# Shaping a minibinder against ribosomal protein uL24

Target, bacterial large ribosomal subunit protein uL24: MKNVKKIKGNQLHIKTGDRVMVIAGKDKGKVSNVKKALPQLNKVIVEDANMITKAMKANPMANFAGGLIKMEAPLNVSKVMLYCQKCEKPTRISYKVLENGKKTRVCKKCSEQFDV

Starting binder, 68 residues: HESPVERAEKLIIIALMGVDSTDAKRIIRLLYRILEENDLSDKERDDVEFYLTRTAIRLDKIIARENQ

Predicted starting complex, target first:
Amino acid sequence: MKNVKKIKGNQLHIKTGDRVMVIAGKDKGKVSNVKKALPQLNKVIVEDANMITKAMKANPMANFAGGLIKMEAPLNVSKVMLYCQKCEKPTRISYKVLENGKKTRVCKKCSEQFDV
Amino acid sequence: HESPVERAEKLIIIALMGVDSTDAKRIIRLLYRILEENDLSDKERDDVEFYLTRTAIRLDKIIARENQ
């Protein structure tokens, strides 16, 4: 089992703000935006997906009343795919090197850029 | 004497009290260290990852505010 070791320099192909489809789990089929990418965990937070409710204790020093908090739990990146709005389908990405030397992510099927 | 989850809970509360980006990044590193250095049950790991997630989202808001 090898998932406890962080891989230094690991970059996710899915970034904060990307539109994705959940392809596994209880939210399979949901299309939503990535709220936050967590590269060190190899996970992403997808808006309105993988919702959990967590009880938190009150903390008077922080003026925090406590209660039940419902929010998105992290999803492994293997459970999501980038969603191409032009193709209207989940897609894998390819990389294209621009004339300025920067790489950009493109839809593998239609070559539409995700970063612009 | 605190459990790892109790330490993680205190760290997220500190992050919510209005820290700057440097402190929020330090809190995130401490939360990752808790995950790395402790024998956590599955439930404990999920709790700490939840707190880490909340802090990471908070850090984005802090950075955005600092860049205004």

The target site combines hydrophobic strand residues (Ile45, Ile52, Met56, Met71) with a loop carrying Phe64 and a helical stretch carrying Gln40 and Leu41. Target Lys36, Lys43, Lys54 and Lys57 add positive charge. The binder meets this surface with three helices.

Every structure and binding effect here is computed, not measured. Each variant edits the template, meaning the best binder so far, and is compared with it.

## Around the hydrophobic strands

Binder Tyr32 rests against target Gln40 and Leu41, and binder Asp60 forms a salt bridge with target Lys36. Tyr32Ile/Asp60Ala: good idea or bad idea for binding?

Prediction: Bad idea; binding drops sharply. No reliable pose emerges. Losing the ring, the charge or both could be responsible.

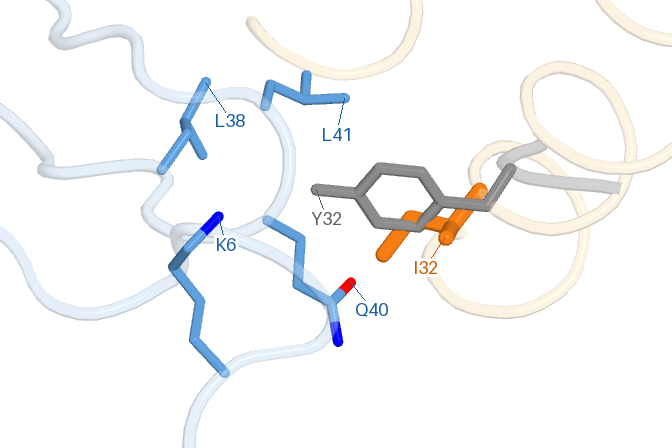
Tyr32Ile near target Lys6, Leu38, Gln40 and Leu41, with the old side chain gray, the new orange and target residues blue. These views use one predicted model apiece and draw its polar contacts as dashes; the text counts only contacts that most of the models share.

True or false: Tyr32His/Glu36Gln, replacing that same ring and a glutamate that grazes target Lys6, changes binding very little?

Prediction: False; binding deteriorates. The binder cannot be placed with confidence. Smaller, more polar histidine may cover target Leu41 less well, though neither edit is isolated.

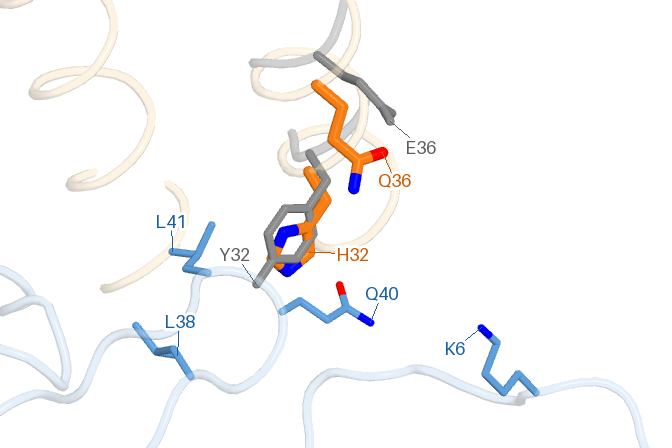
Tyr32His/Glu36Gln with target Lys6, Leu38, Gln40 and Leu41.

Suppose Ile12Leu were present, where helix 1 meets target Met56. Would this be a poorer binder?

Prediction: No, a better one, and it becomes the template. Leucine keeps the contact, and binder Tyr51 now also reaches target Met56. Moving the side chain's branch probably improves the local fit.

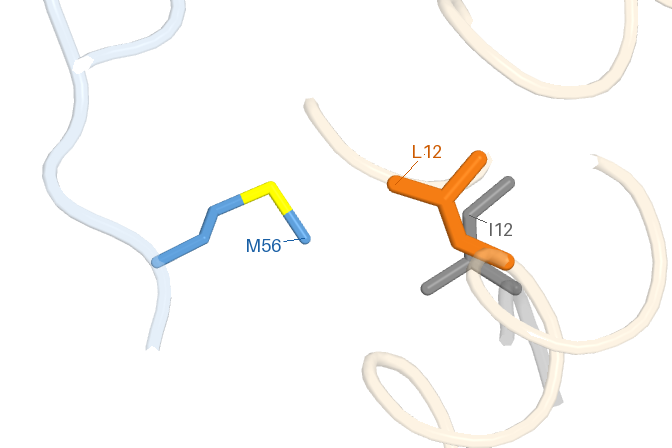
Ile12Leu beside target Met56.

Binder Asp47 pairs with target Lys54, and binder Ala56 lies against target Lys36. Is Asp47Pro/Ala56Gly a good idea or a bad one?

Prediction: Bad; affinity falls steeply. There is no dependable pose. Both new residues tend to destabilize helices, and proline cannot supply the salt bridge.

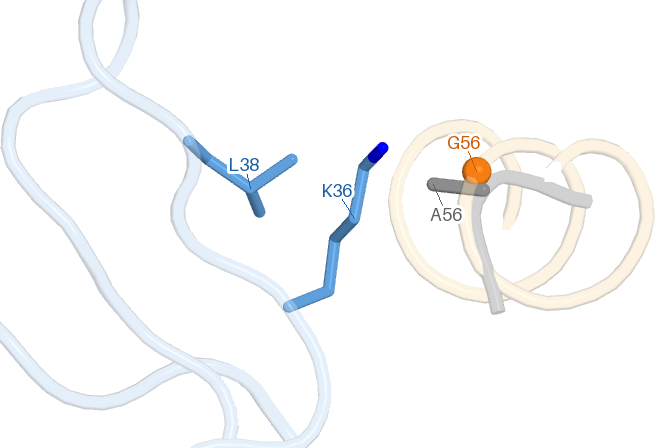
Ala56Gly near target Lys36 and Leu38.

In the template, Glu9 only brushes target Met56 and Lys57, as binder Leu52 does target Leu38. True or false: Glu9Leu/Leu52Asn makes little difference?

Prediction: False; binding is much weaker. The pose is uncertain, and such faint contacts explain little. Asparagine might disturb the binder's own hydrophobic packing.

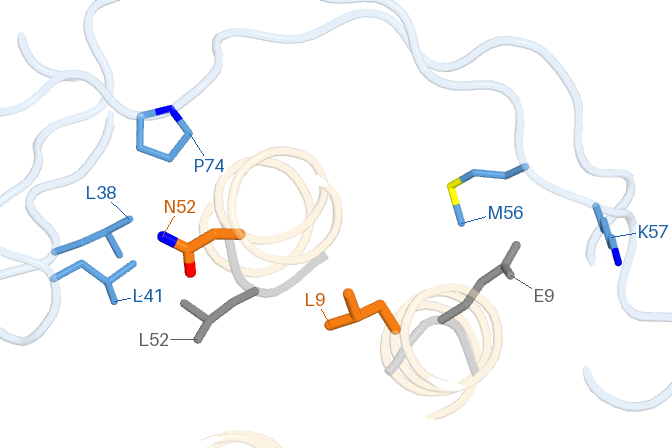
Glu9Leu/Leu52Asn laid onto the earlier design's pose, with target Leu38, Leu41, Met56, Lys57 and Pro74.

Suppose Val19Ala/Arg29Lys altered a loop position and a helix 2 position, neither in steady contact with the target. Would binding suffer?

Prediction: No, it is about as good as before, and the template stays. The new residues make no lasting contact either, which likely explains the tolerance.

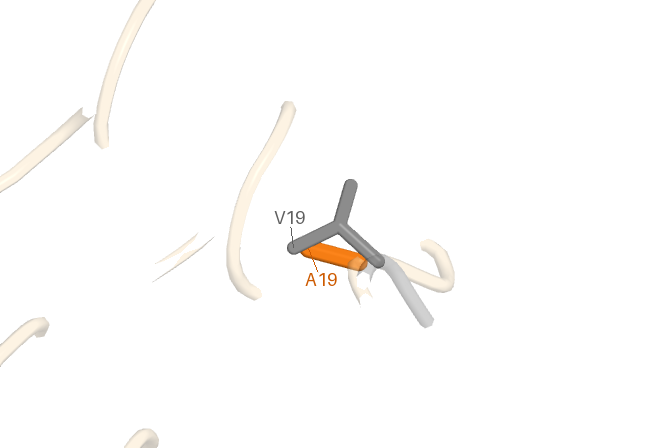
Val19Ala, with no target residue near enough to draw.

## The methionine patch and its surroundings

How about Glu9Met, at that light contact with target Met56 and Lys57: good idea or bad?

Prediction: Neither, really. Binding holds steady, and the edit is not kept. Methionine settles against both residues. Binder Ile57 gains contact with target Lys36 while binder Tyr51 loses target Lys54, so the changes may cancel.

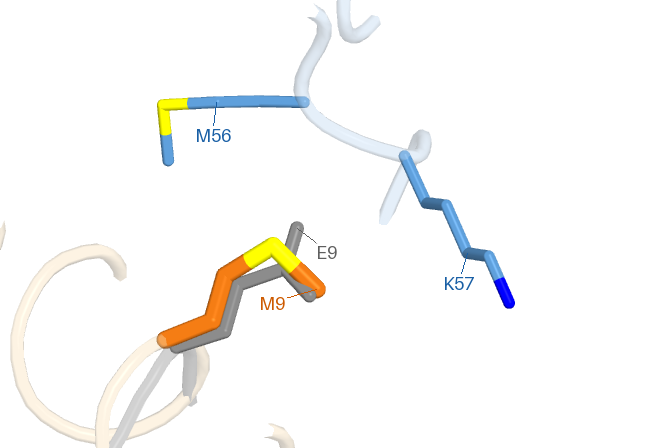
Glu9Met beside target Met56 and Lys57.

True or false: Glu9Leu/Leu35Lys, replacing the same glutamate and a helix 2 leucine that skims target Leu41, hardly affects binding?

Prediction: False; binding deteriorates badly. No trustworthy pose results. Lysine may put charge into the binder's core, but both variants containing Glu9Leu fare poorly, so that edit remains suspect too.

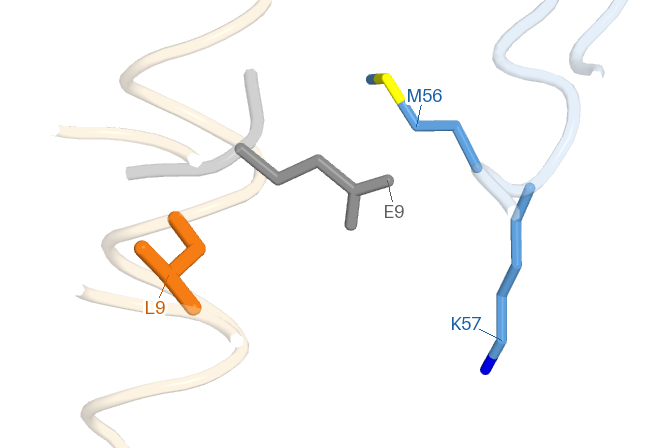
Glu9Leu beside target Met56 and Lys57.

Binder Arg54, on helix 3, lies against target Ile69 and Met71. Would Glu9Met/Arg54Trp make a poorer binder?

Prediction: No, a better one, and both edits enter the template. Tryptophan keeps those contacts and adds target Met56, which binder Met9 also touches. Since Glu9Met alone is neutral, the gain probably comes from the broad ring covering this hydrophobic patch.

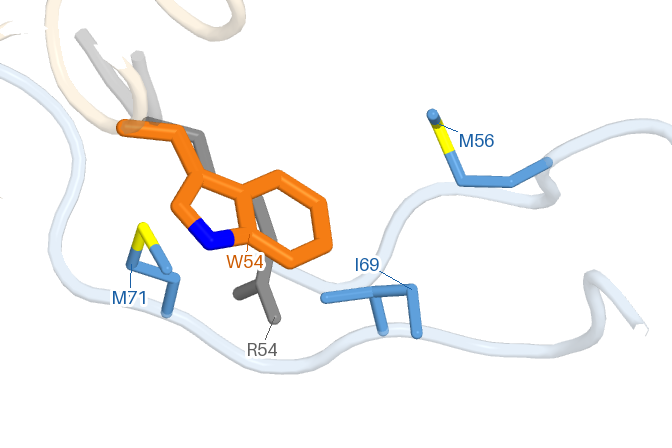
Arg54Trp with target Met56, Ile69 and Met71.

Binder Met17 touches target Ala62, while binder Glu49 touches target Leu41 and pairs with target Lys43. Met17Leu/Glu49Tyr: good idea or bad?

Prediction: Bad idea; binding drops a long way. Without a credible pose, the cause is unclear. Tyrosine's bulk, the lost charge or leucine's shorter reach could each contribute.

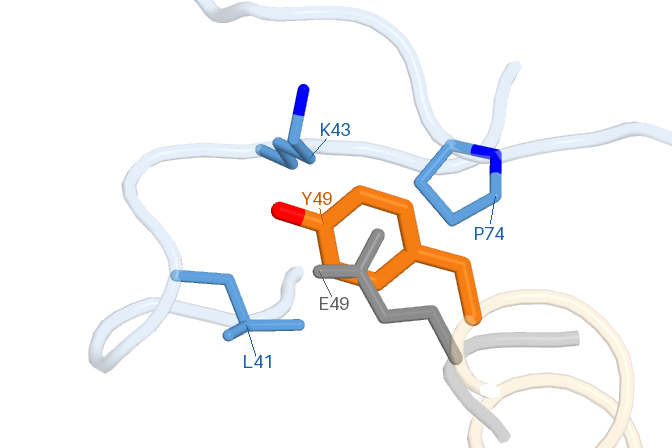
Glu49Tyr with target Leu41, Lys43 and Pro74.

True or false: Trp54Asn, replacing the ring over target Met56, Ile69 and Met71, leaves binding much the same?

Prediction: False; binding weakens. Asparagine only grazes target Met71 and seems too short and polar to cover the patch.

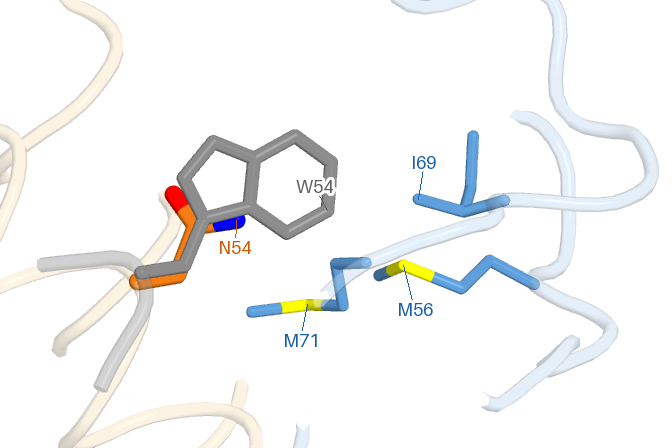
Trp54Asn with target Met56, Ile69 and Met71.

Binder Ile13 meets target Asn59 and Phe64. Suppose Ile13Met/Glu49Thr changed it along with the partner of target Lys43. Would binding be poorer?

Prediction: No, about the same, so the template stands. Methionine adds target Ala62, threonine trades its old contacts for target Pro74, and binder Trp54 reaches target Phe64. The new packing may offset the missing salt bridge.

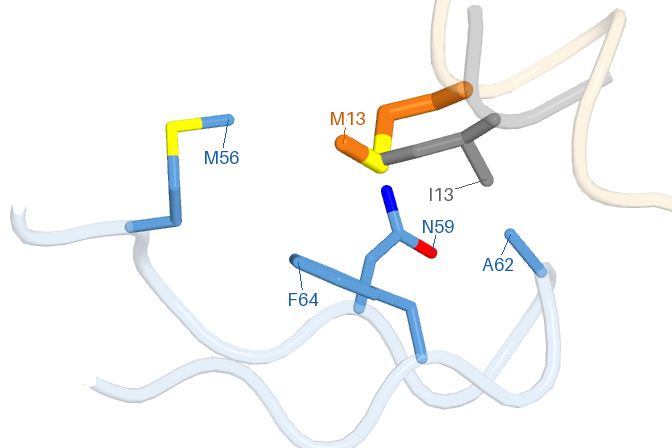
Ile13Met with target Met56, Asn59, Ala62 and Phe64.

## Target Lys36 and the aromatic contacts

Binder Asp60 lies against target Lys36 and pairs with its charge. Is Asp60Asn good or bad for binding?

Prediction: Bad; affinity plunges. Asparagine makes only glancing contact with target Lys35 and Lys36. Its size is close to aspartate's, which points to the negative charge as the important feature.

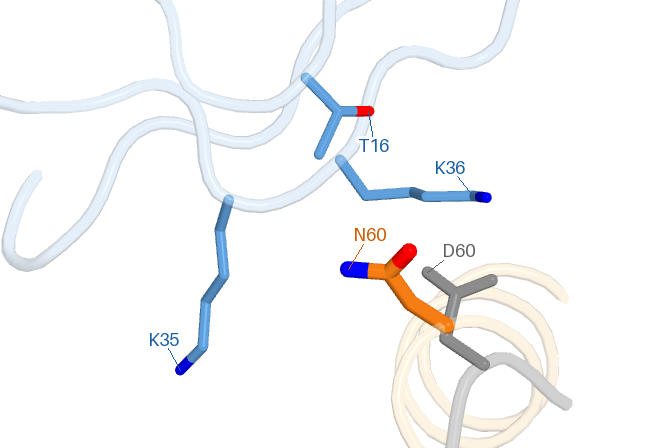
Asp60Asn near target Thr16, Lys35 and Lys36.

Binder Phe50 nestles among target Ile52, Lys54 and Met71. True or false: Phe50Asp matters very little?

Prediction: False; binding deteriorates severely. The complex has no convincing pose. Despite the nearby lysine, a small charged group is probably ill suited to this largely hydrophobic spot.

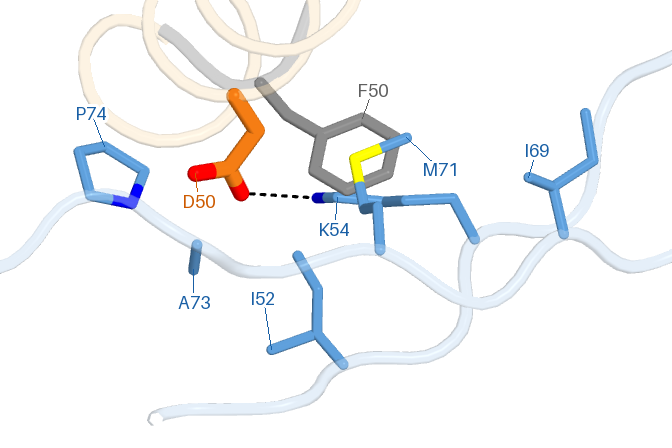
Phe50Asp with target Ile52, Lys54, Ile69, Met71, Ala73 and Pro74.

Suppose Tyr32Phe removed the hydroxyl from the ring on target Gln40 and Leu41. Would this be a poorer binder?

Prediction: Yes, a poorer one. The ring keeps both contacts, while binder Glu49 loses target Leu41, binder Trp54 gains target Phe64, and binder Lys43 no longer sits near target Lys54. The hydroxyl appears useful, though these mixed shifts do not show why.

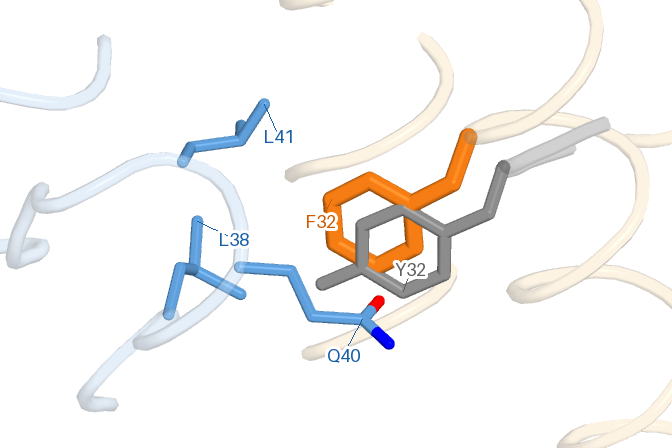
Tyr32Phe beside target Leu38, Gln40 and Leu41.

## The middle of helix 3 and the periphery

Binder Thr53 rests on target Ile45, next to binder Trp54 on the methionine patch. Thr53Gly/Trp54Arg: good idea or bad?

Prediction: Good idea; affinity rises greatly, and this becomes the template. Glycine just brushes target Leu38 and Ile45. Arginine touches target Met71 and forms a salt bridge and a backbone hydrogen bond with target Glu72, despite nearby target Lys35. Binder Phe50 gains target Glu72 and Ala73, binder Ile13 replaces Tyr51 against target Met56, and binder Ile57 loses target Lys35.

Arginine trails tryptophan when binder Thr53 is present, so removing threonine's bulk may let the helix settle where arginine can pair. Glycine is not tested alone, so the credit stays with both edits.

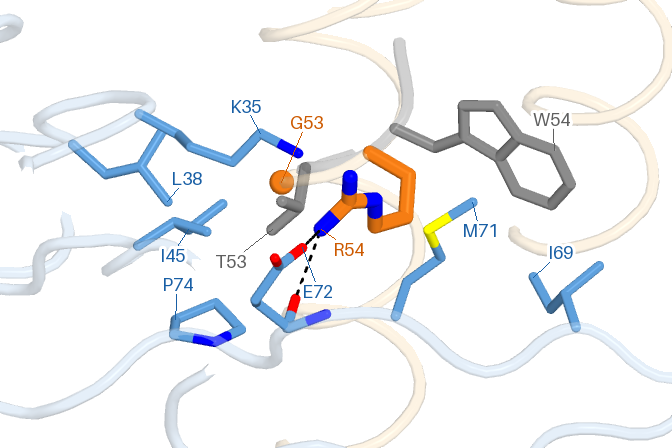
Thr53Gly/Trp54Arg with target Lys35, Leu38, Ile45, Met71 and Glu72.

True or false: Glu2Met, at a loop position with no stable target contact, changes binding very little?

Prediction: False; binding declines. Methionine grazes target Ala55, while binder Ile13 loses target Met56 and Phe64 and binder Phe50 loses target Glu72. The edit may shift how the binder sits.

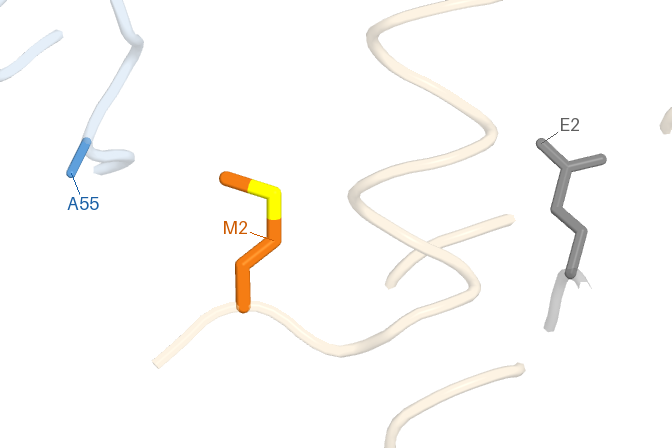
Glu2Met near target Ala55, with the old binder laid onto the new pose.

Binder Leu16 now lacks a steady target contact, and binder Lys43 sits near the like charge of target Lys54. Would Leu16Met/Lys43Gly weaken binding?

Prediction: No, it stays about level, and the edits are not kept. Methionine reaches target Phe64 and glycine removes the charge clash, but glycine's cost to the helix may offset those gains.

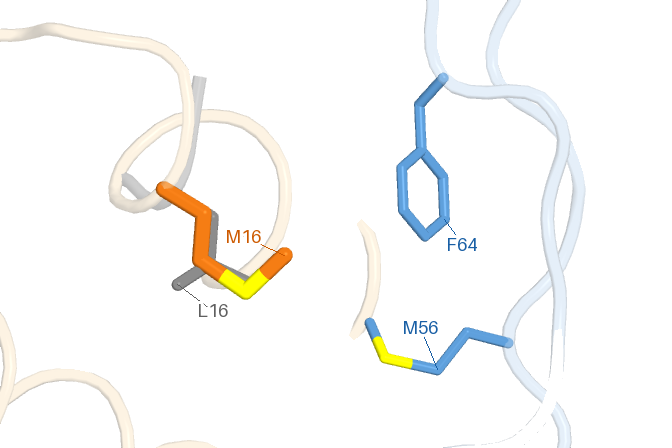
Leu16Met near target Met56 and Phe64.

## The whole interface

The best design carries Glu9Met/Ile12Leu/Thr53Gly and is predicted to bind far better than the start: HESPVERAMKLLIIALMGVDSTDAKRIIRLLYRILEENDLSDKERDDVEFYLGRTAIRLDKIIARENQ

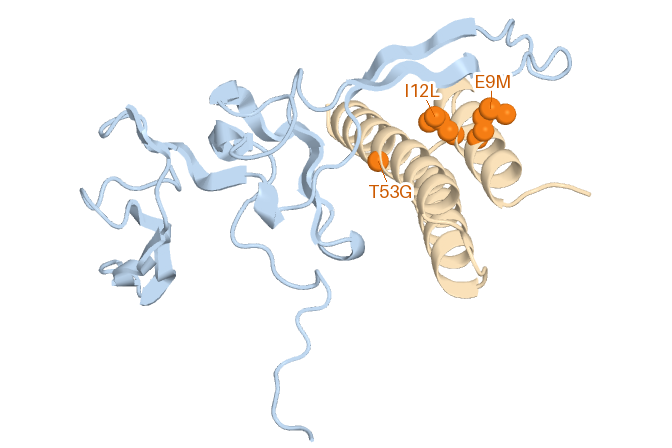
The final complex, with the target pale blue, the binder pale orange and side chains that differ from the start as orange spheres.

The predictions favor hydrophobic packing supported by well-placed charges. The clearest binder preferences are Phe50 on the target strands, negatively charged Asp60 at target Lys36, Tyr32 with its hydroxyl at target Gln40 and Leu41, and Leu12 on target Met56. Binder position 54 favors a large side chain: tryptophan beside Thr53 or, better still, arginine beside Gly53, reaching target Glu72.

They disfavor neutralizing binder Asp60, putting small polar residues at 50 or 54, and methionine at 2. Less certainly, since the edits come in pairs, they argue against Asp47Pro/Ala56Gly and polar replacements for binder Leu35 and Leu52. Extra contacts alone do not ensure better predicted binding.